# Side-chain swaps in a minibinder against Cas5

The target was Cas5, a CRISPR-associated protein from Sphingomonas. Its binding site spread across strands, a helical patch and loops, mixing hydrophobic side chains with charges of both signs.

Target sequence: MSFRLRVQGPRACFPRPEFRRDQISYDVIPPFVARAIFNAIYCRSAMRWHIDAIQVLNPIRFIEERSPNRRLLLAEPHYLIDGHFSVKANANAAQFTKMFLRNARRKQYAATPFLGMPEYSAEIDLIEEEDDLVAPLNMHPGSLDLGWLALDLEEGARPNMQYFRAIMEDGRISVPPLGSNALAC

Starting minibinder, 70 residues: MIIDREGRQRIAVERLISNKDYSKEEKLSAFVLMLESINNEYVNKLRKEFLKALGFTEEDYEKEKEKLIK

The predicted pose of the binder on its target:
């Protein structure tokens, strides 16, 4: 079963790990941050969220925040994010679905969601019907290569960051499963 | 001030070149990871500027790319 979230805010910073303390954002939300948003809504130890796709709804624009940290931020990030969860044996997937939907509909989250860093609030809307979408869906016609995008960040995983080549087709980025041949270390 | 993707890339490269906390090799690795499309004329110009500024050859770039991306 797949779930769709609309995720937006005034600003985001998804720091590229290769720049260490220089807080230079990726062009788009990385899948591991998108997974953290699903986790913030609802997660249990017997379940794991997987990100399937990210649709970019706004132009990709940046702002240099000079004080205090000279961050390069994304302006007006706005996404549709498709995800699903897997469960361990003997886990109640139907109950997990029920609790996730309850939390998403009520906007009563297990943890505070944010866009990369805690300063950048995430506004989340659960999309249950296609007719709930009113924004233009094709702000990015054609193909755009966004380069290497961080796919997953495991605990203690700084040297073990996995990357995938993020190709955006008509504003949509398909996210590969872990262990894909397209991943880089 | 609103900055497009090309401006973000230029600012990032300038900060990387001048950053004293990175070794020359670490700068090359970071640059390889941030690179976007091979067919993007702006990215190709930026690559040539970066390599010249730090004294790398195109061969150095391709070796690092093979090591990181395989």
């Amino acid at each position: 079963m797949s779930f769709r979230l609309r995720v937006q805010g005034p600003r985001a910073c998804f720091p590229r790990p290769e720049f260490r303390r220089d807080q230079i954002s990726y062009d788009v939300i990385p899948p591991f941050v998108a997974r953290a948003i699903f986790n913030a809504i609802y997660c249990r130890s017997a379940m794991r969220w997987h990100i399937d796709a990210i649709q970019v709804l706004n132009p990709i624009r940046f702002i240099e925040e000079r004080s205090p940290n000279r961050r390069l931020l994304l302006a007006e990030p706005h996404y549709l994010i498709d995800g699903h969860f897997s469960v361990k044996a003997n886990a109640n997937a139907a109950q997990f679905t029920k609790m996730f939907l309850r939390n998403a509909r009520r906007k009563q989250y297990a943890a505070t969601p944010f866009l990369g860093m805690p300063e950048y609030s995430a506004e989340i809307d659960l999309i249950e019907e296609e007719d709930d979408l009113v924004a233009p869906l094709n702000m990015h016609p054609g193909s755009l290569d966004l380069g290497w995008l961080a796919l997953d960040l495991e605990e203690g995983a700084r040297p073990n960051m996995q990357y995938f080549r993020a190709i955006m087709e008509d504003g949509r980025i398909s996210v590969p499963p872990l262990g894909s041949n397209a991943l880089a270390c | 001030m609103i900055i497009d993707r090309e401006g973000r890339q230029r600012i990032a490269v300038e900060r990387l070149i001048s950053n004293k906390d990175y070794s020359k090799e670490e700068k090359l690795s970071a640059f390889v990871l941030m690179l976007e499309s091979i067919n993007n004329e702006y990215v190709n110009k930026l690559r040539k500027e970066f390599l010249k500024a730090l004294g790398f050859t195109e061969e150095d770039y391709e070796k690092e790319k093979e090591k990181l991306i395989k």

All structures and binding effects here were computed, and only experiments could confirm them. Each round made swaps in the current lead, initially the starting design, and was judged against it. Swaps always name binder residues.

## Round 1: A12P+E26N

The variant A12P+E26N gave a large loss in predicted affinity. A12 in helix 1 had rested against target F19 and I24, while E26 in helix 2 formed a salt bridge with target R20. The variant could not be placed reliably and was dropped. Proline may have distorted the helix, and asparagine lacks the bridging charge, so either could have been responsible.

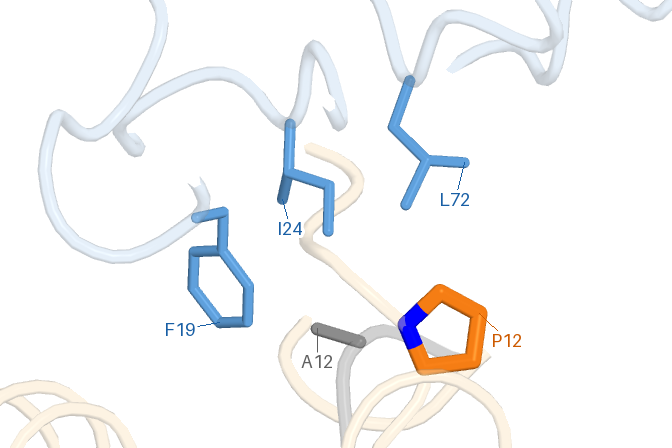
A12P overlaid on the earlier pose, with the old side chain gray, the new one orange and target F19, I24 and L72 blue. The close-ups each come from a single predicted structure, whose polar contacts are dashed; the discussion ignores those that don't recur across predictions.

## Round 2: R8D+L35V

My read on R8D+L35V was a steep drop in expected affinity. R8 in helix 1 had paired with target D27, hydrogen-bonded to the S25 backbone and leaned on F62 and L72. Binder L35 in helix 2 had no consistent contact. No dependable binding mode emerged, plausibly because aspartate repelled target D27, and the lead stood.

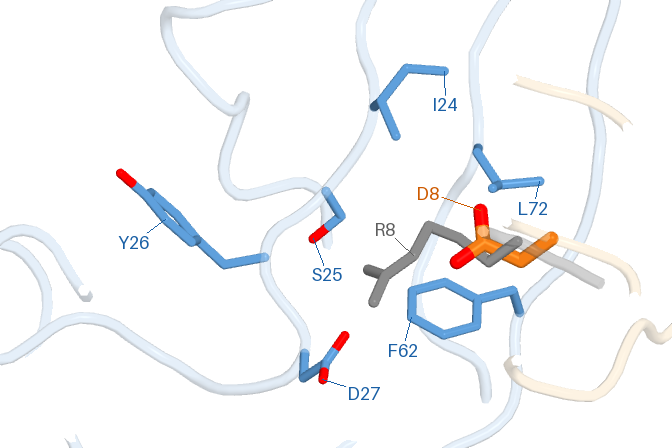
R8D beside target S25, D27, F62 and L72.

## Round 3: I3V

I3V left predicted binding essentially unchanged and was not adopted. This loop residue near the N-terminus lost its packing against target E64 but still touched F62 and shared a backbone hydrogen bond with it, a bond that needs no particular side chain.

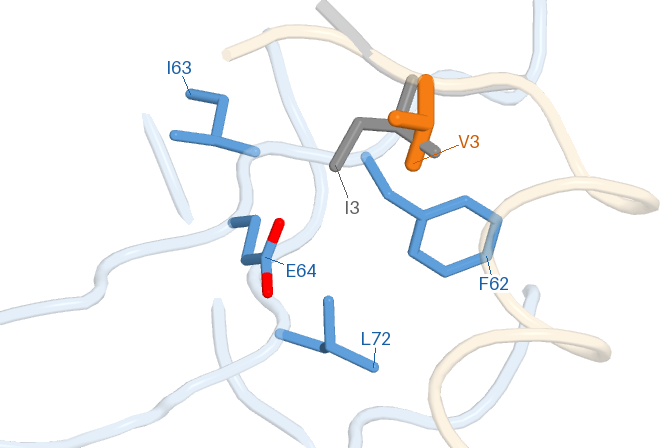
I3V beside target F62, I63 and E64.

## Round 4: Y22L

Y22L brought a gain in predicted affinity and became the current lead. In the loop after helix 1, tyrosine had hydrogen-bonded to the backbone of target E18, F19 and R20 and packed against the latter two. Leucine touched only R20, but binder R15, N19 and D21 made new contacts with target I24, F19 and R20, respectively. Perhaps the loop settled more comfortably, although some hydrogen bonds elsewhere disappeared.

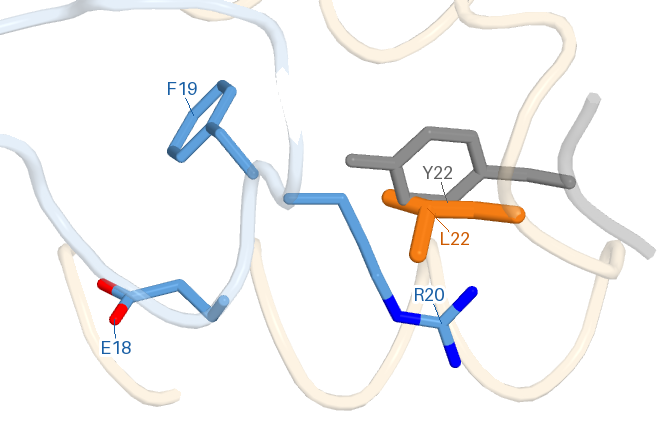
Y22L beside target E18, F19 and R20.

## Round 5: L16F+E26R

I read L16F+E26R as a large loss in modelled affinity, and the lead held. In helix 1, F16 reached target E18 as well as F19, which leucine had already touched. Binder R26 gave up the salt bridge to target R20. Crowding and charge repulsion were both plausible causes.

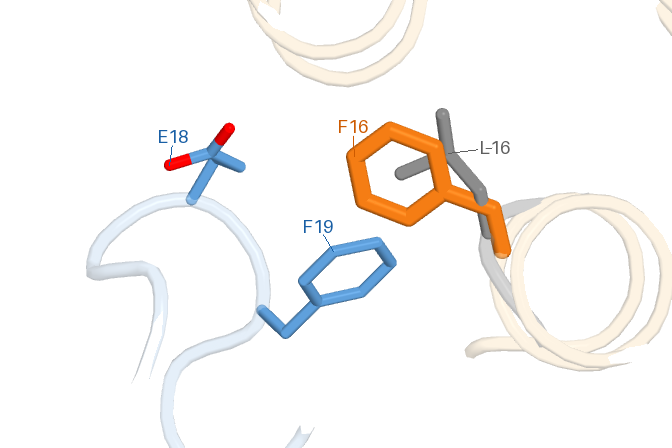
L16F beside target E18 and F19.

## Round 6: D21E

D21E made no real difference to computed binding and was set aside. The longer loop side chain kept the salt bridge to target R21, while hydrogen bonding shifted from target R20 to R21, apparently an even trade.

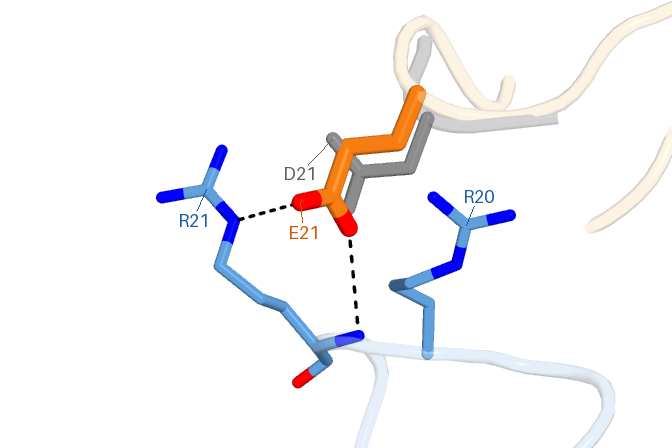
D21E beside target R20 and R21.

## Round 7: R8K+S37T

R8K+S37T produced a large gain in predicted affinity, and both swaps were carried forward. Lysine kept the bridge to target D27 and restored a hydrogen bond to the S25 backbone lost in round 4. In the loop after helix 2, T37 bonded to target D145, as serine had, and added packing against W148 and R165. Threonine's extra methyl group may have suited that surface, but neither swap was tested alone.

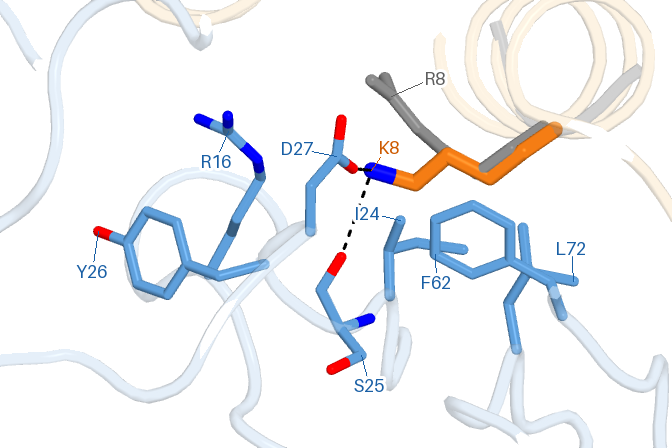
R8K beside target R16, S25, D27 and F62.

## Round 8: I3L+I69F

My read on I3L+I69F was little change in expected affinity, so neither was kept. L3 preserved the contacts with target F62, and F69, in the C-terminal loop, lay against target W148 as isoleucine had. Both spots seemed to accept more than one hydrophobic shape.

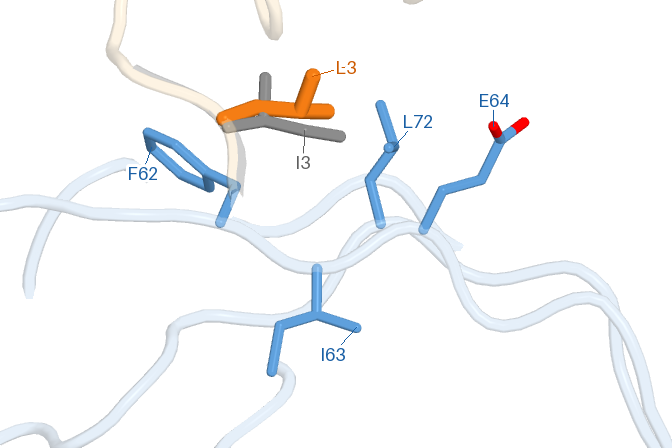
I3L beside target F62, I63 and E64.

## Round 9: K8I+E36R

K8I+E36R sharply weakened predicted binding and was discarded. I8 still packed against target F62 and L72 but could not make lysine's bonds to S25 and D27. In the loop after helix 2, R36 lost glutamate's hydrogen bond to target W148 and only grazed D145 and R165. Losing polar bonds at either position could explain the drop.

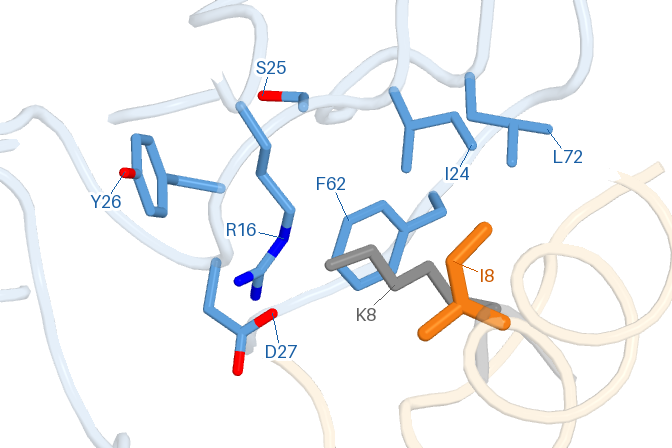
K8I beside target S25, D27, F62 and L72.

## Round 10: N19W+I38T

The variant N19W+I38T showed a large loss in predicted affinity. These loop swaps came with a different binding orientation. N19 had bonded to the backbone of target F19, whereas tryptophan lay against target L153, P159, N160 and M161. Binder position 38 moved from brushing target D145 to touching target F32 and A36. The new contacts apparently could not replace the old arrangement, and the lead stayed.

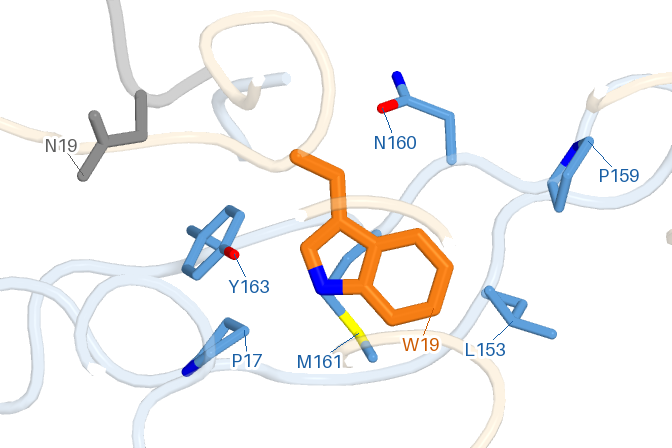
N19W, with the earlier binder overlaid on the variant's pose, beside target L153, P159, N160 and M161.

## Round 11: L22F+M34F

I read L22F+M34F as a gain in modelled affinity, and it became the current lead. F22 touched target F19 as well as R20, while F34 in helix 2 kept methionine's partners, target R16 and F19. Binder A12 also regained packing against target F19 and I24, and binder L68 formed a backbone bond with target A184. The rings may have enclosed F19 more snugly, though their contributions could not be separated.

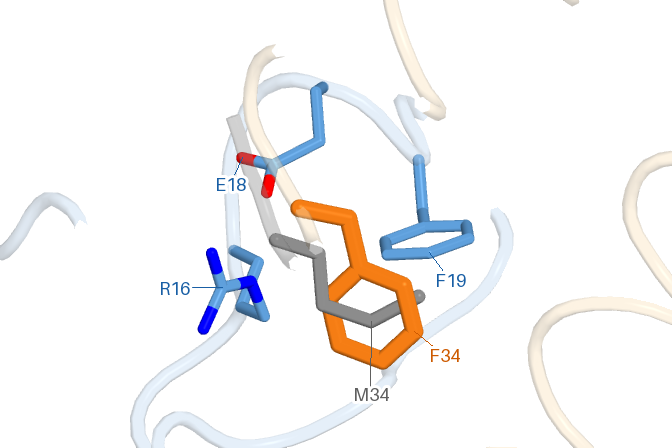
M34F beside target R16, E18 and F19.

## Round 12: I3M+F34L

I3M+F34L weakened computed binding and was not retained. M3 still held target F62, and L34 still met target R16 and F19, so these contacts did not explain the loss. The earlier tolerance at position 3 suggested, without proving, that the missing ring mattered more.

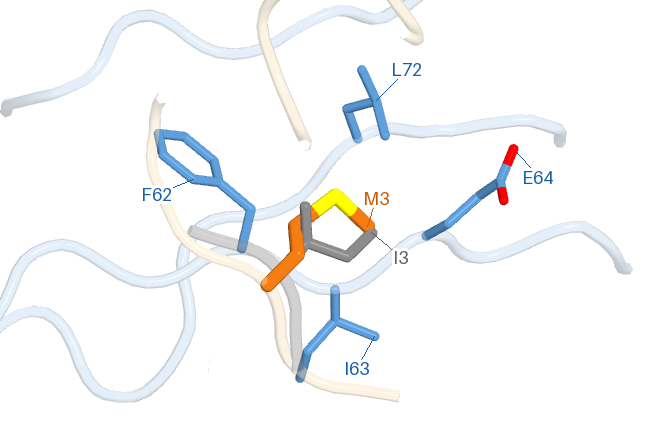
I3M beside target F62, I63 and E64.

## Round 13: L16F

L16F alone caused a large loss in predicted affinity, leaving the lead in place. Phenylalanine touched target F19 just as leucine had, but binder R5 lost its contacts with target L144 and D145, and binder R15 its salt bridge to target D22. The bulkier ring may have nudged helix 1, which would also fit round 5.

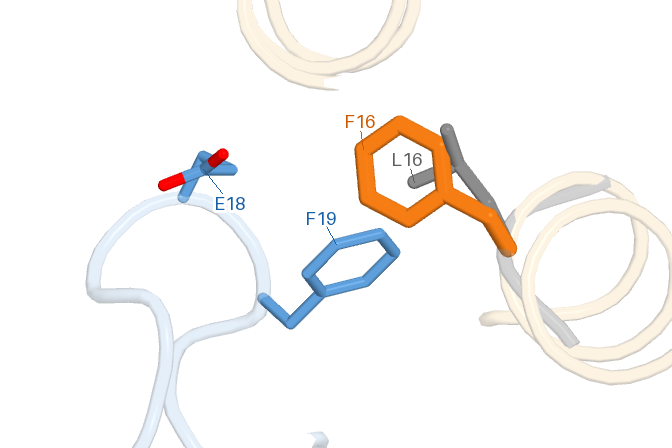
L16F near target E18 and F19.

## Round 14: K70I

My read on K70I was no real difference in expected affinity, and it was passed over. The terminal lysine had shared a backbone bond with target A182 and touched A184. Isoleucine made no lasting contact, and binder L68 lost its bond to A184 too, suggesting that the tip contributed little.

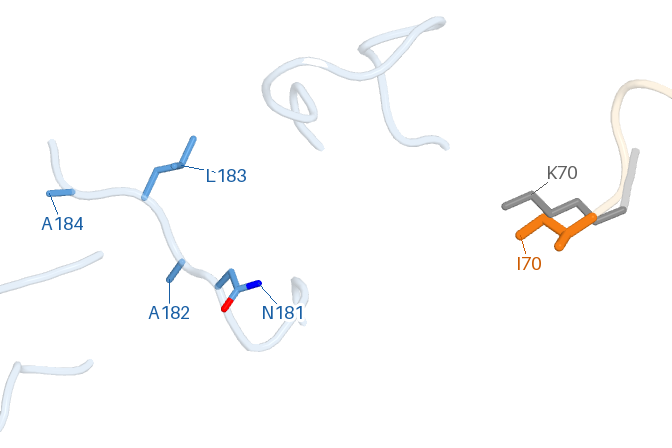
K70I beside target A182, L183 and A184.

## Round 15: K8Q+E36K

K8Q+E36K weakened predicted binding and was dropped. Glutamine kept the hydrogen bond to target S25 but lacked the charge to pair with D27. Binder K36 lay against target W148 without glutamate's hydrogen bond. As in round 9, both positions changed together, so either loss could have mattered.

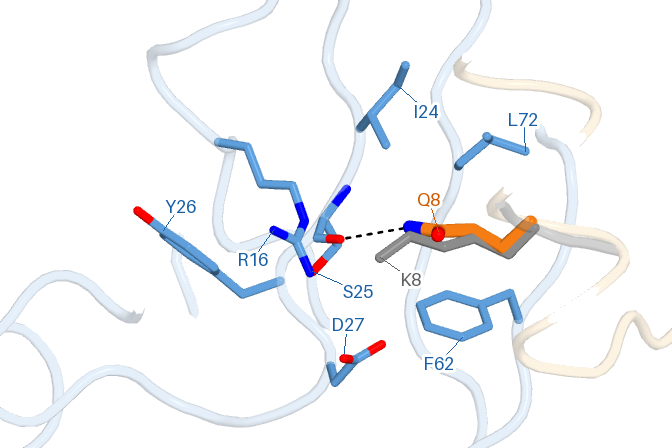
K8Q beside target S25, D27, F62 and L72.

## The final design

The best design came from round 11. It carried R8K+Y22F+M34F+S37T and was predicted to bind far better than the start, with a confidently modelled interface.

Final sequence: MIIDREGKQRIAVERLISNKDFSKEEKLSAFVLFLETINNEYVNKLRKEFLKALGFTEEDYEKEKEKLIK

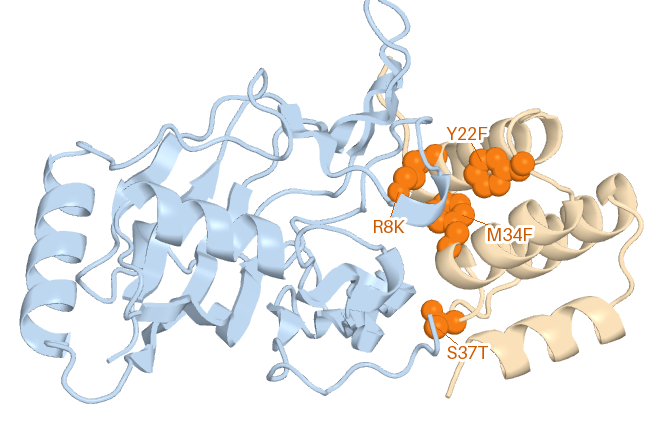
The final complex, with the target pale blue, the binder pale orange and side chains that differ from the start as orange spheres.

## What this target wants from a binder

The predictions favored hydrophobic packing around target F19, with size matched to position: alanine at binder 12, leucine at 16 and phenylalanine at 22 and 34. Around this patch they favored complementary polar groups, with binder K8 facing target D27 and S25, binder E26 facing target R20, and binder E36 and T37 bonding to target W148 and D145, respectively. Most of these preferences were inferred from paired swaps. Binder positions 3, 21 and 69 tolerated similar side chains, and 70 even a dissimilar one.

The clearest thing to avoid was phenylalanine at binder position 16. With less certainty about the individual swaps, the predictions also disfavored proline at 12, losing the positive charge at 8, removing the acids at 26 or 36, leucine at 34, and tryptophan at 19 combined with threonine at 38.